Researcher: The target is KEOPS complex subunit Cgi121, from Halobacteriales.

Target sequence: MKTVTGRVTIDGDDDLQSFLDSLRRVGTDHDVLVQAFDARYIAGSAHLESALAHAKRSMERGENVADDLAVEVLCYAAGRRQIDRAMELGLGTGEQSVIVLIDGEREAAAAEGVAELVSAGSVAPSEERLTDFFGITRAERAATTGTLTDLVLERVALLDVEK

Starting binder sequence: SSEPERYLAKLKELAERAREIGAPDEEEEAKKLIRYLLGDPDLEIVKKAIERFDKIITAMEEALQ

This is the structural model for those sequences.
Amino acid sequence: MKTVTGRVTIDGDDDLQSFLDSLRRVGTDHDVLVQAFDARYIAGSAHLESALAHAKRSMERGENVADDLAVEVLCYAAGRRQIDRAMELGLGTGEQSVIVLIDGEREAAAAEGVAELVSAGSVAPSEERLTDFFGITRAERAATTGTLTDLVLERVALLDVEK
Amino acid sequence: SSEPERYLAKLKELAERAREIGAPDEEEEAKKLIRYLLGDPDLEIVKKAIERFDKIITAMEEALQ
Repeated sequence: MKTVTGRVTIDGDDDLQSFLDSLRRVGTDHDVLVQAFDARYIAGSAHLESALAHAKRSMERGENVADDLAVEVLCYAAGRRQIDRAMELGLGTGEQSVIVLIDGEREAAAAEGVAELVSAGSVAPSEERLTDFFGITRAERAATTGTLTDLVLERVALLDVEK
Repeated sequence: SSEPERYLAKLKELAERAREIGAPDEEEEAKKLIRYLLGDPDLEIVKKAIERFDKIITAMEEALQ
């Protein structure tokens, strides 16, 4: 697995679709998984590593919600069985920070291709968005010996037993 | 007792304590962790969740005294 981080400015729905098509083309050209995320909802690389590992295991066991591995990764990254809820971690219109997950044998070359599609820039998670989206309470934050990332990773792992 | 057996016993205790203080969200969370433990768990996740949950339930119990 590799990640590429950066910034994009998406001017409307047609521009969003064109950007997603460009990512899809890099994926098909290198035979790799490509999935883009709003960087504000991603706690770090461990978040995506866990989501990818759980999604692959779900697909292998036939327990997947989505037919497409890229969408299943999105569901685990969001900790949500409902695909429409999980799509809140995806890209929208406007100026935004992105993390693109890339996974496969030719992921290094694919990462170079994806890097050409984004502008350089710092990305960081939003603690407000992480706590709000993942339903992490003040009591949990005060009681944990771990980090906010640890609580997010728990939400990812527990998707396996969501009813 | 093995580590998973100790965690299961503790989670059952936490679920019962949550029910006794009228905390249904916490009771449901403990039951979810039991289902996770009985599947294919990461035991470090379970351990950290138990420690966190014990602190939360203890604080709620103390607030009722």

Modeller: Every structure and binding effect here comes from computation, with no measurement behind it.

Researcher: In the binder, K32 on helix 2 rests on target V161 and forms a salt bridge with E162. R52 on helix 3 lies against target E140, A143, T144 and L151, bridging to E140 and E154 with R155 nearby. What happens to predicted affinity with K32W+R52I?

Modeller: It falls sharply, and no reliable bound arrangement emerges. Both mutations replace a positive charge facing acidic residues with a hydrophobic group, so either could be responsible.

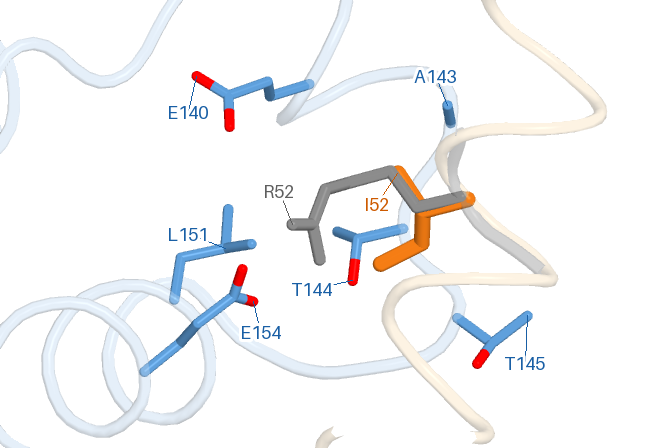
R52I overlaid on the starting pose near target E140, L151 and E154, with the old side chain gray, the new one orange and target residues blue. Only one of the repeated predictions is pictured each time, with dashes for its possible hydrogen bonds; a bond that most other predictions lack is treated as absent in the text.

Researcher: Binder E51, on helix 3, only grazes target T145, while R52 pairs with E140 and E154. Would E51L+R52A be a step backward?

Modeller: Yes, predicted binding worsens greatly, and the binder finds no convincing placement. Alanine can neither reach nor neutralize those glutamates, which is my suspicion, though E51L may contribute.

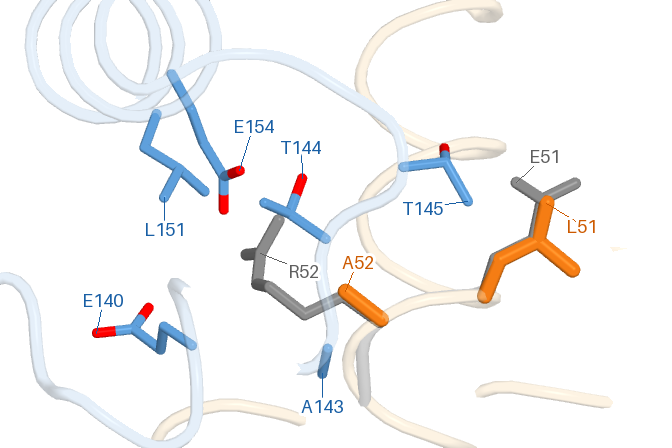
E51L+R52A overlaid on the starting pose near target E140, T145 and E154.

Researcher: Briefly: R52F alone, an aromatic ring in place of the arginine between target E140 and E154, and binding?

Modeller: It severely impairs predicted binding, leaving the complex uncertain. This isolates position 52. Phenylalanine offers bulk for packing but no charge, so filling the space is apparently not enough.

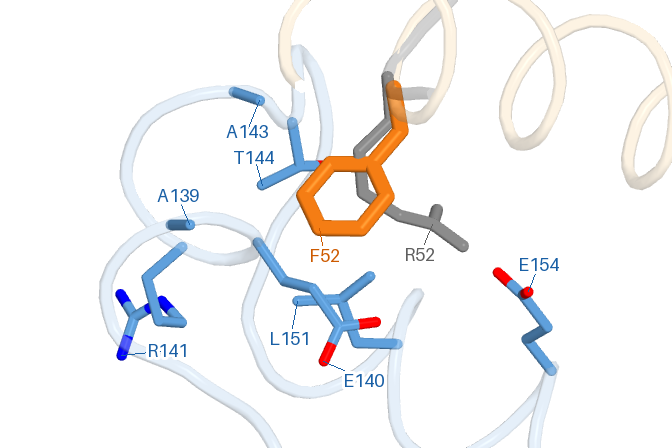
R52F overlaid on the starting pose near target E140, A143, L151 and E154.

Researcher: Binder K32 touches target V161 and E162, and I56 on helix 3 nestles against target A139, E140 and A143. Is K32M+I56D predicted to improve on the template, our best design so far?

Modeller: No, it is a large step backward, without a dependable pose. Methionine cannot form the salt bridge, and aspartate would put a negative charge beside target E140. Both are plausible costs.

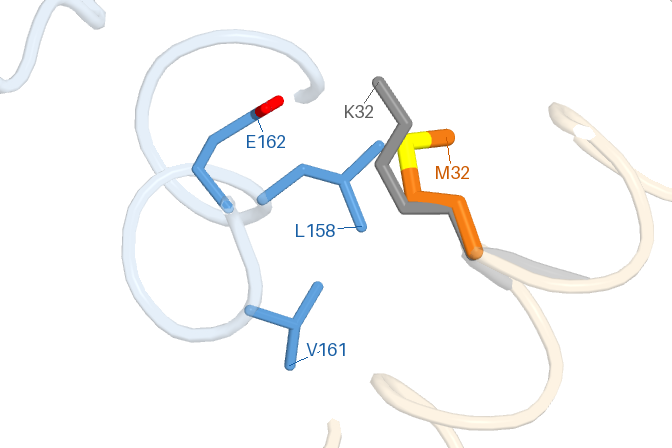
K32M overlaid on the starting pose near target L158, V161 and E162.

Researcher: D40, in a binder loop, forms salt bridges with target R57 and R61, as R52 does with E140 and E154. Which direction does binding move with D40N+R52A?

Modeller: Far downward in the prediction, with no trustworthy complex. Charge pairing is removed at two separate sites, so I cannot say how much D40 matters by itself.

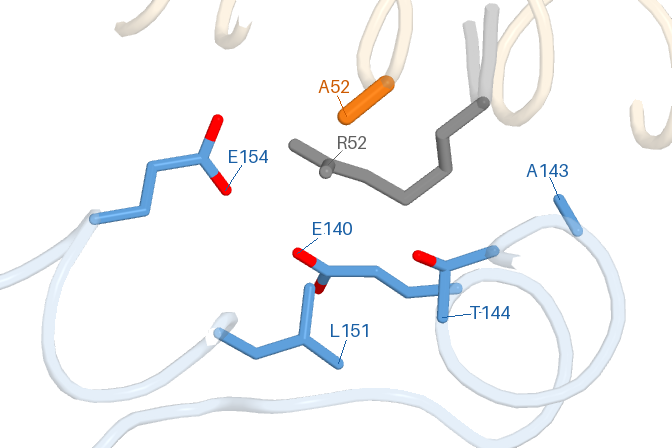
R52A shown with target E140, A143, T144, L151 and E154.

Researcher: Near R52 and its glutamate partners, binder K55 leans on target A143 and hydrogen bonds to its backbone. What happens to affinity with R52K+K55I?

Modeller: Predicted affinity rises, and this becomes the template. K52 keeps both salt bridges but lets go of target L151, while I55 touches A143 without the hydrogen bond. Elsewhere, binder E51 gains a hydrogen bond to target T145, and binder K32 and K48 settle against target E162 and D150, respectively. Lysine seems to supply the charge this site needs, though neither mutation can take sole credit.

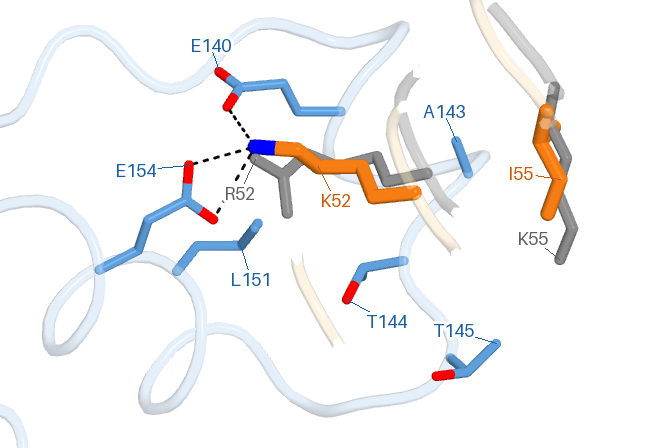
R52K+K55I shown with target E140, A143, T145 and E154.

Researcher: Binder R35, on helix 2, rests on target V161, and K52 now bridges E140 and E154. Would R35M+K52S set us back?

Modeller: Yes, predicted binding worsens drastically, and the docking is unresolved. Methionine could plausibly still cover a valine, so I suspect the serine, which is polar but short and uncharged.

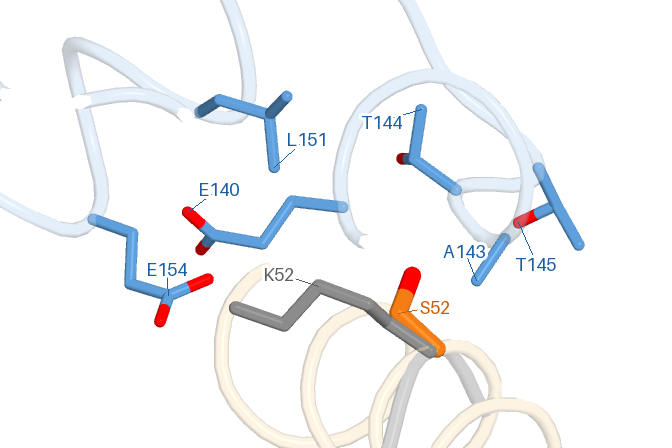
K52S overlaid on the template's pose near target E140, T144 and E154.

Researcher: Binder Y36, also on helix 2, lies across target A157 and L158. Briefly: Y36I and binding?

Modeller: It greatly impairs predicted binding, with no credible pose. Isoleucine is hydrophobic too, but shorter and branched near the backbone. The patch probably needs the reach and broad face of the ring.

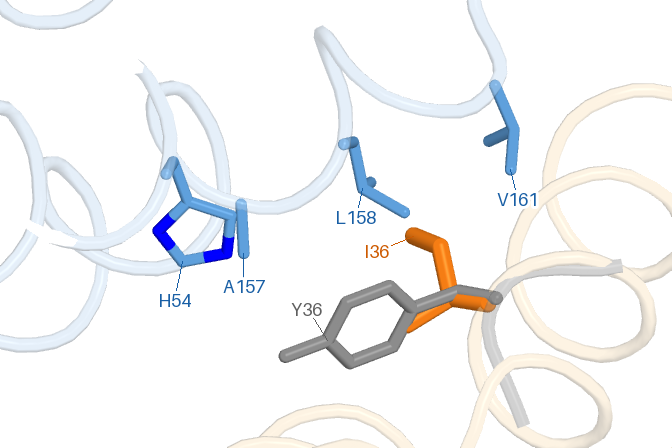
Y36I overlaid on the template's pose near target A157, L158 and V161.

Researcher: Take binder R35 on target V161 again, and K52 between the glutamates. Is R35Y+K52N predicted to beat the template?

Modeller: No, it falls far behind, and the binder's position is uncertain. Asparagine can donate hydrogen bonds but cannot balance an acidic pair. That fits the other losses involving 52, although the effect of Y35 is unknown.

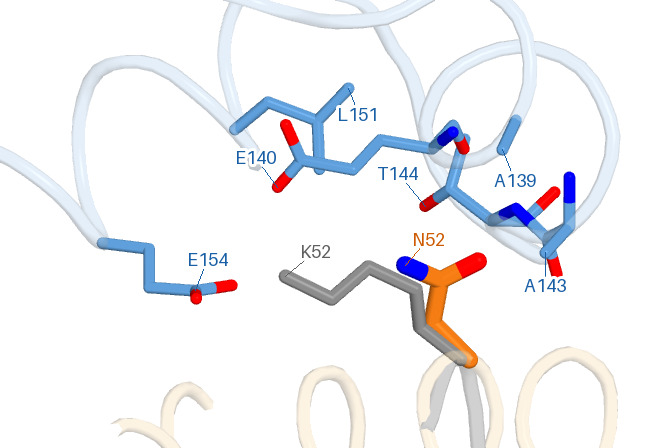
K52N overlaid on the template's pose near target E140, A143 and E154.

Researcher: Binder K48, on helix 3, packs against target D150 and forms a salt bridge with it, a turn away from K52 and its glutamates. Which way does binding move with K48H+K52Y?

Modeller: Steeply downward in the model, with no settled arrangement. Histidine is mostly neutral and tyrosine is uncharged, so this face of the helix probably loses its attraction to the acidic surface.

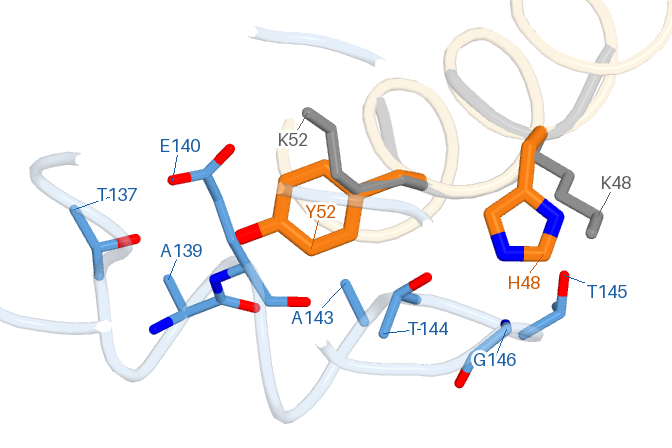
K48H+K52Y overlaid on the template's pose near target E140, A143, T144 and T145.

Researcher: Binder E29, on helix 2, just brushes target L158, and in the starting design it sat close to target E154. What happens to affinity with E29Y?

Modeller: Predicted affinity rises, and Y29 joins the template. The tyrosine lies against E154 and hydrogen bonds to it. Binder K32 also picks up target L158, and binder K52 reaches target L151. The likely benefit is replacing a negative charge near an acidic residue with a group that can pair with it.

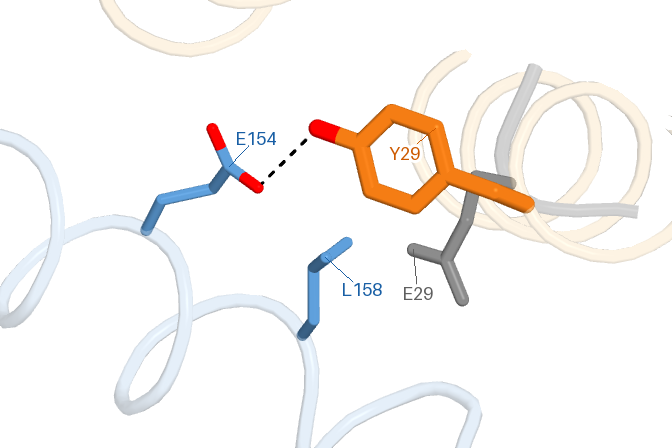
E29Y shown with target E154 and L158.

Researcher: Binder K32 now covers target L158, V161 and E162, keeping its salt bridge, and Y36 covers A157, L158 and V161. Would K32A+Y36E be a step backward?

Modeller: Yes, a large one in the prediction, with no reliable complex. Alanine gives up reach and charge, while glutamate brings an acid to a nonpolar patch. Together they probably strip away much of helix 2's grip.

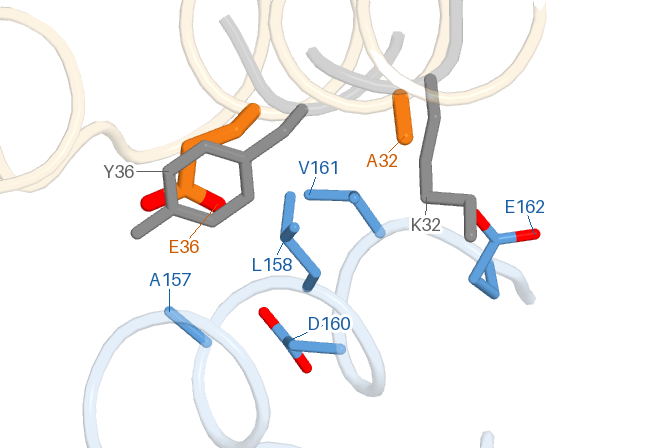
K32A+Y36E shown with target A157, L158, V161 and E162.

Researcher: Binder K48 has its salt bridge with target D150, and I55 sits on target A143. Briefly: K48L+I55K and binding?

Modeller: The pair improves predicted binding, and both enter the template. L48 stays against D150 without the charge pairing, and the restored K55 regains its hydrogen bond to the A143 backbone. That bond may help, as may leucine's good fit in a helix, but the effects are not separated. The D150 salt bridge appears dispensable here.

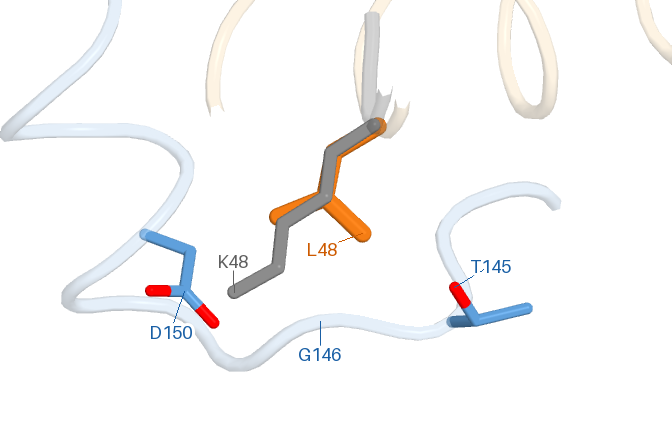
K48L shown with target T145, G146 and D150.

Researcher: Binder L33, on helix 2, touches target L158, and K55 again holds the A143 backbone. Is L33V+K55L predicted to be an improvement?

Modeller: No, a step backward, though a milder one than the earlier losses. V33 makes no lasting contact with the target, presumably because it is too short. L55 still touches A143 but cannot hydrogen bond through its side chain. Either loss could matter.

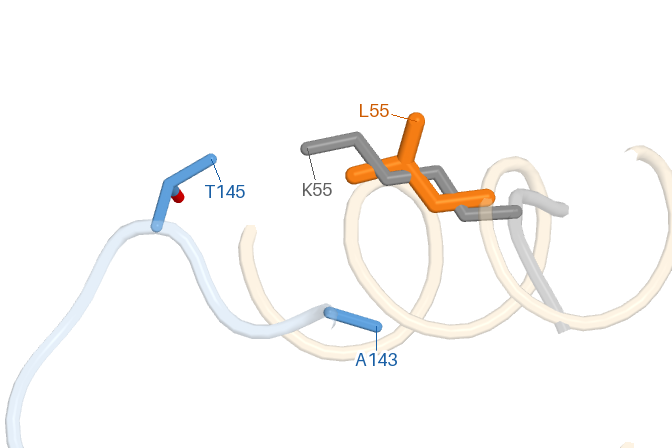
K55L shown with target A143 and T145.

Researcher: Binder V46 is on helix 3 and has no consistent contact with the target. Which direction does binding move with V46I?

Modeller: Nowhere much; predicted binding stays about flat, so the template keeps valine. Isoleucine does not engage the target either, and a conservative change off the contact surface probably has little to act on.

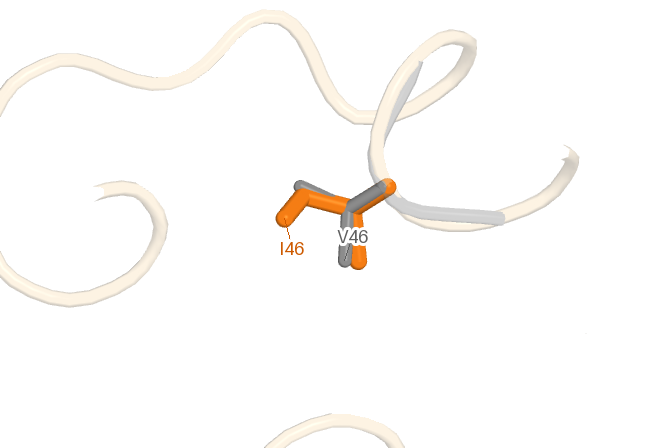
V46I, with no target residue close enough to be drawn.

Researcher: Binder D40 now pairs with target R61, and I45 on helix 3 rests against target E154. What happens to affinity with D40A+I45Y?

Modeller: Predicted affinity drops sharply. A40 loses hold of the target, and Y45 lies against target L153 instead of E154. The missing salt bridge could explain it, as could a ring too large for isoleucine's place.

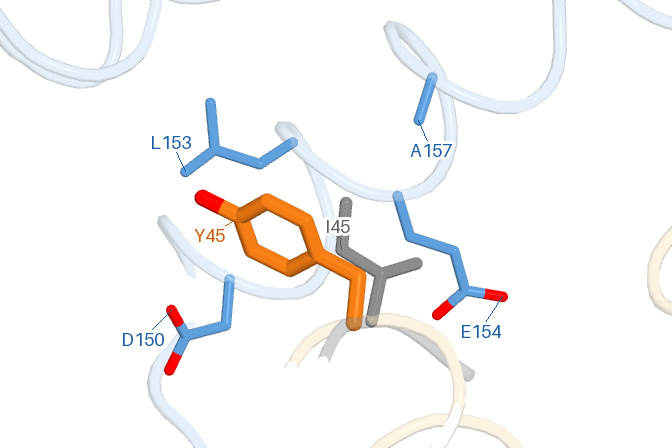
I45Y shown with target D150, L153, E154 and A157.

Researcher: Binder D40 bridges to target R61, and K52 to target E140 and E154. Would D40L+K52P lose ground?

Modeller: Yes, predicted binding worsens greatly, and no clear pose remains. Neither replacement can form a salt bridge, and proline may also distort helix 3, since it lacks the backbone hydrogen a helix relies on.

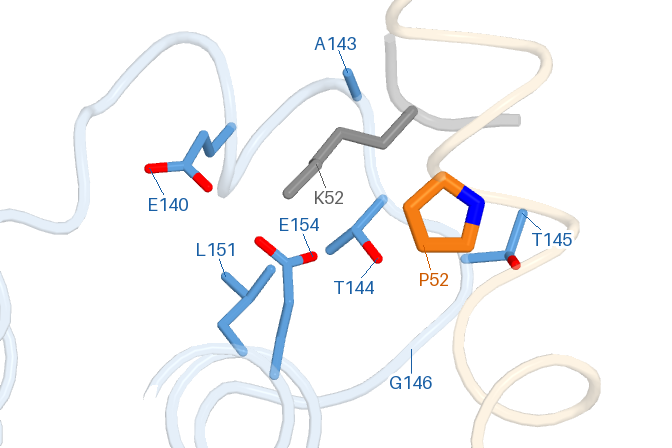
K52P overlaid on the template's pose near target E140, A143, T144 and E154.

Researcher: Binder R35 lies on target V161, and I56 against target A139, E140 and A143. Briefly: R35L+I56T and binding?

Modeller: It strongly impairs predicted binding. L35 keeps the contact with V161, but T56 only skims A143. The interface also shifts: binder I45 and L48 gain packing, while Y29 loses its packing against target E154, K52 leaves target T144, and K55 loses its backbone hydrogen bond. I suspect the smaller, more polar threonine unseats helix 3, though R35L cannot be excluded.

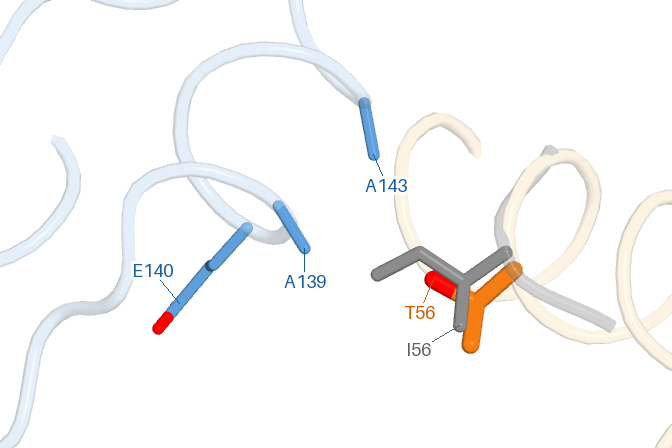
I56T shown with target A139, E140 and A143.

Researcher: Binder K52 touches target E140, A143 and T144 and bridges to E140 and E154. Is K52F alone predicted to improve on the template?

Modeller: No, it is a major step backward, with no believable bound structure. Phenylalanine fares as poorly here as it did in the starting design, which suggests that the gains elsewhere cannot make up for this charge.

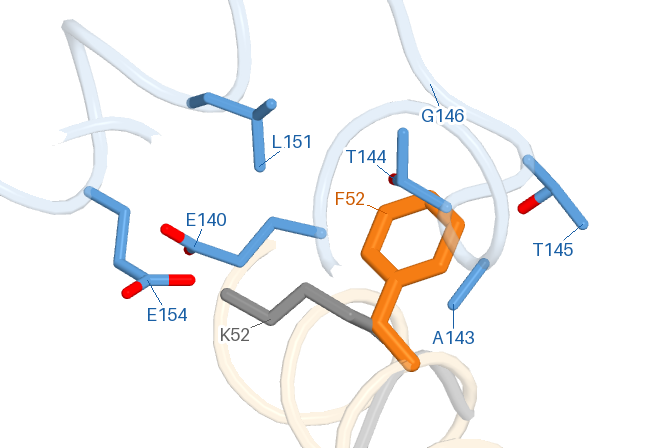
K52F overlaid on the template's pose near target E140, A143, L151 and E154.

Researcher: Which design comes out best overall?

Modeller: The one carrying E29Y+K48L+R52K, with position 55 back at its original lysine. It is predicted to bind far better than the start, and its interface is modelled with confidence.

Best binder sequence: SSEPERYLAKLKELAERAREIGAPDEEEYAKKLIRYLLGDPDLEIVKLAIEKFDKIITAMEEALQ

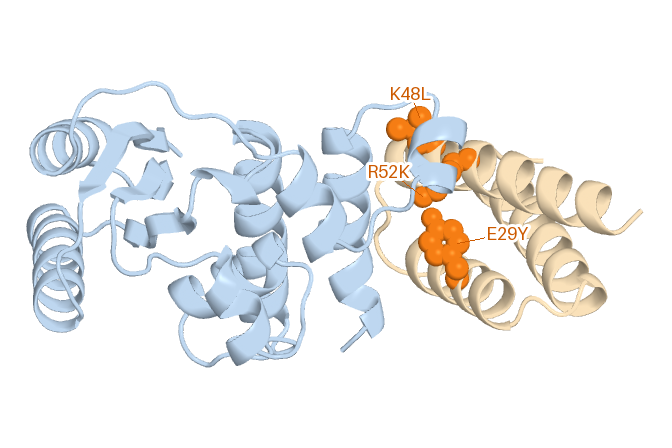
The whole final complex, with the target pale blue, the binder pale orange and side chains that differ from the start as orange spheres.

Researcher: So what does this target want from a binder?

Modeller: Most consistently, the predictions favor a long, positively charged side chain at binder position 52, between target E140 and E154. Lysine and arginine both serve, despite target R155 nearby, and every variant with a neutral residue there loses its pose. They also favor tyrosine at 36, over target A157, L158 and V161, where even isoleucine falls short. At 29 they prefer tyrosine to glutamate, with a hydrogen bond to target E154.

The other preferences rest on paired mutations and are less certain. On the binder's helix 2, they favor K32 reaching target E162 and L33 touching target L158, and in the loop, D40 pairing with target R61. On helix 3, they favor I45 against target E154, K55 bonding to the target's A143 backbone, and I56 against target A139, E140 and A143, while 48 can be leucine. They argue against neutralizing 52, shrinking the side chains that cover the target's nonpolar patches, or placing acids beside its glutamates.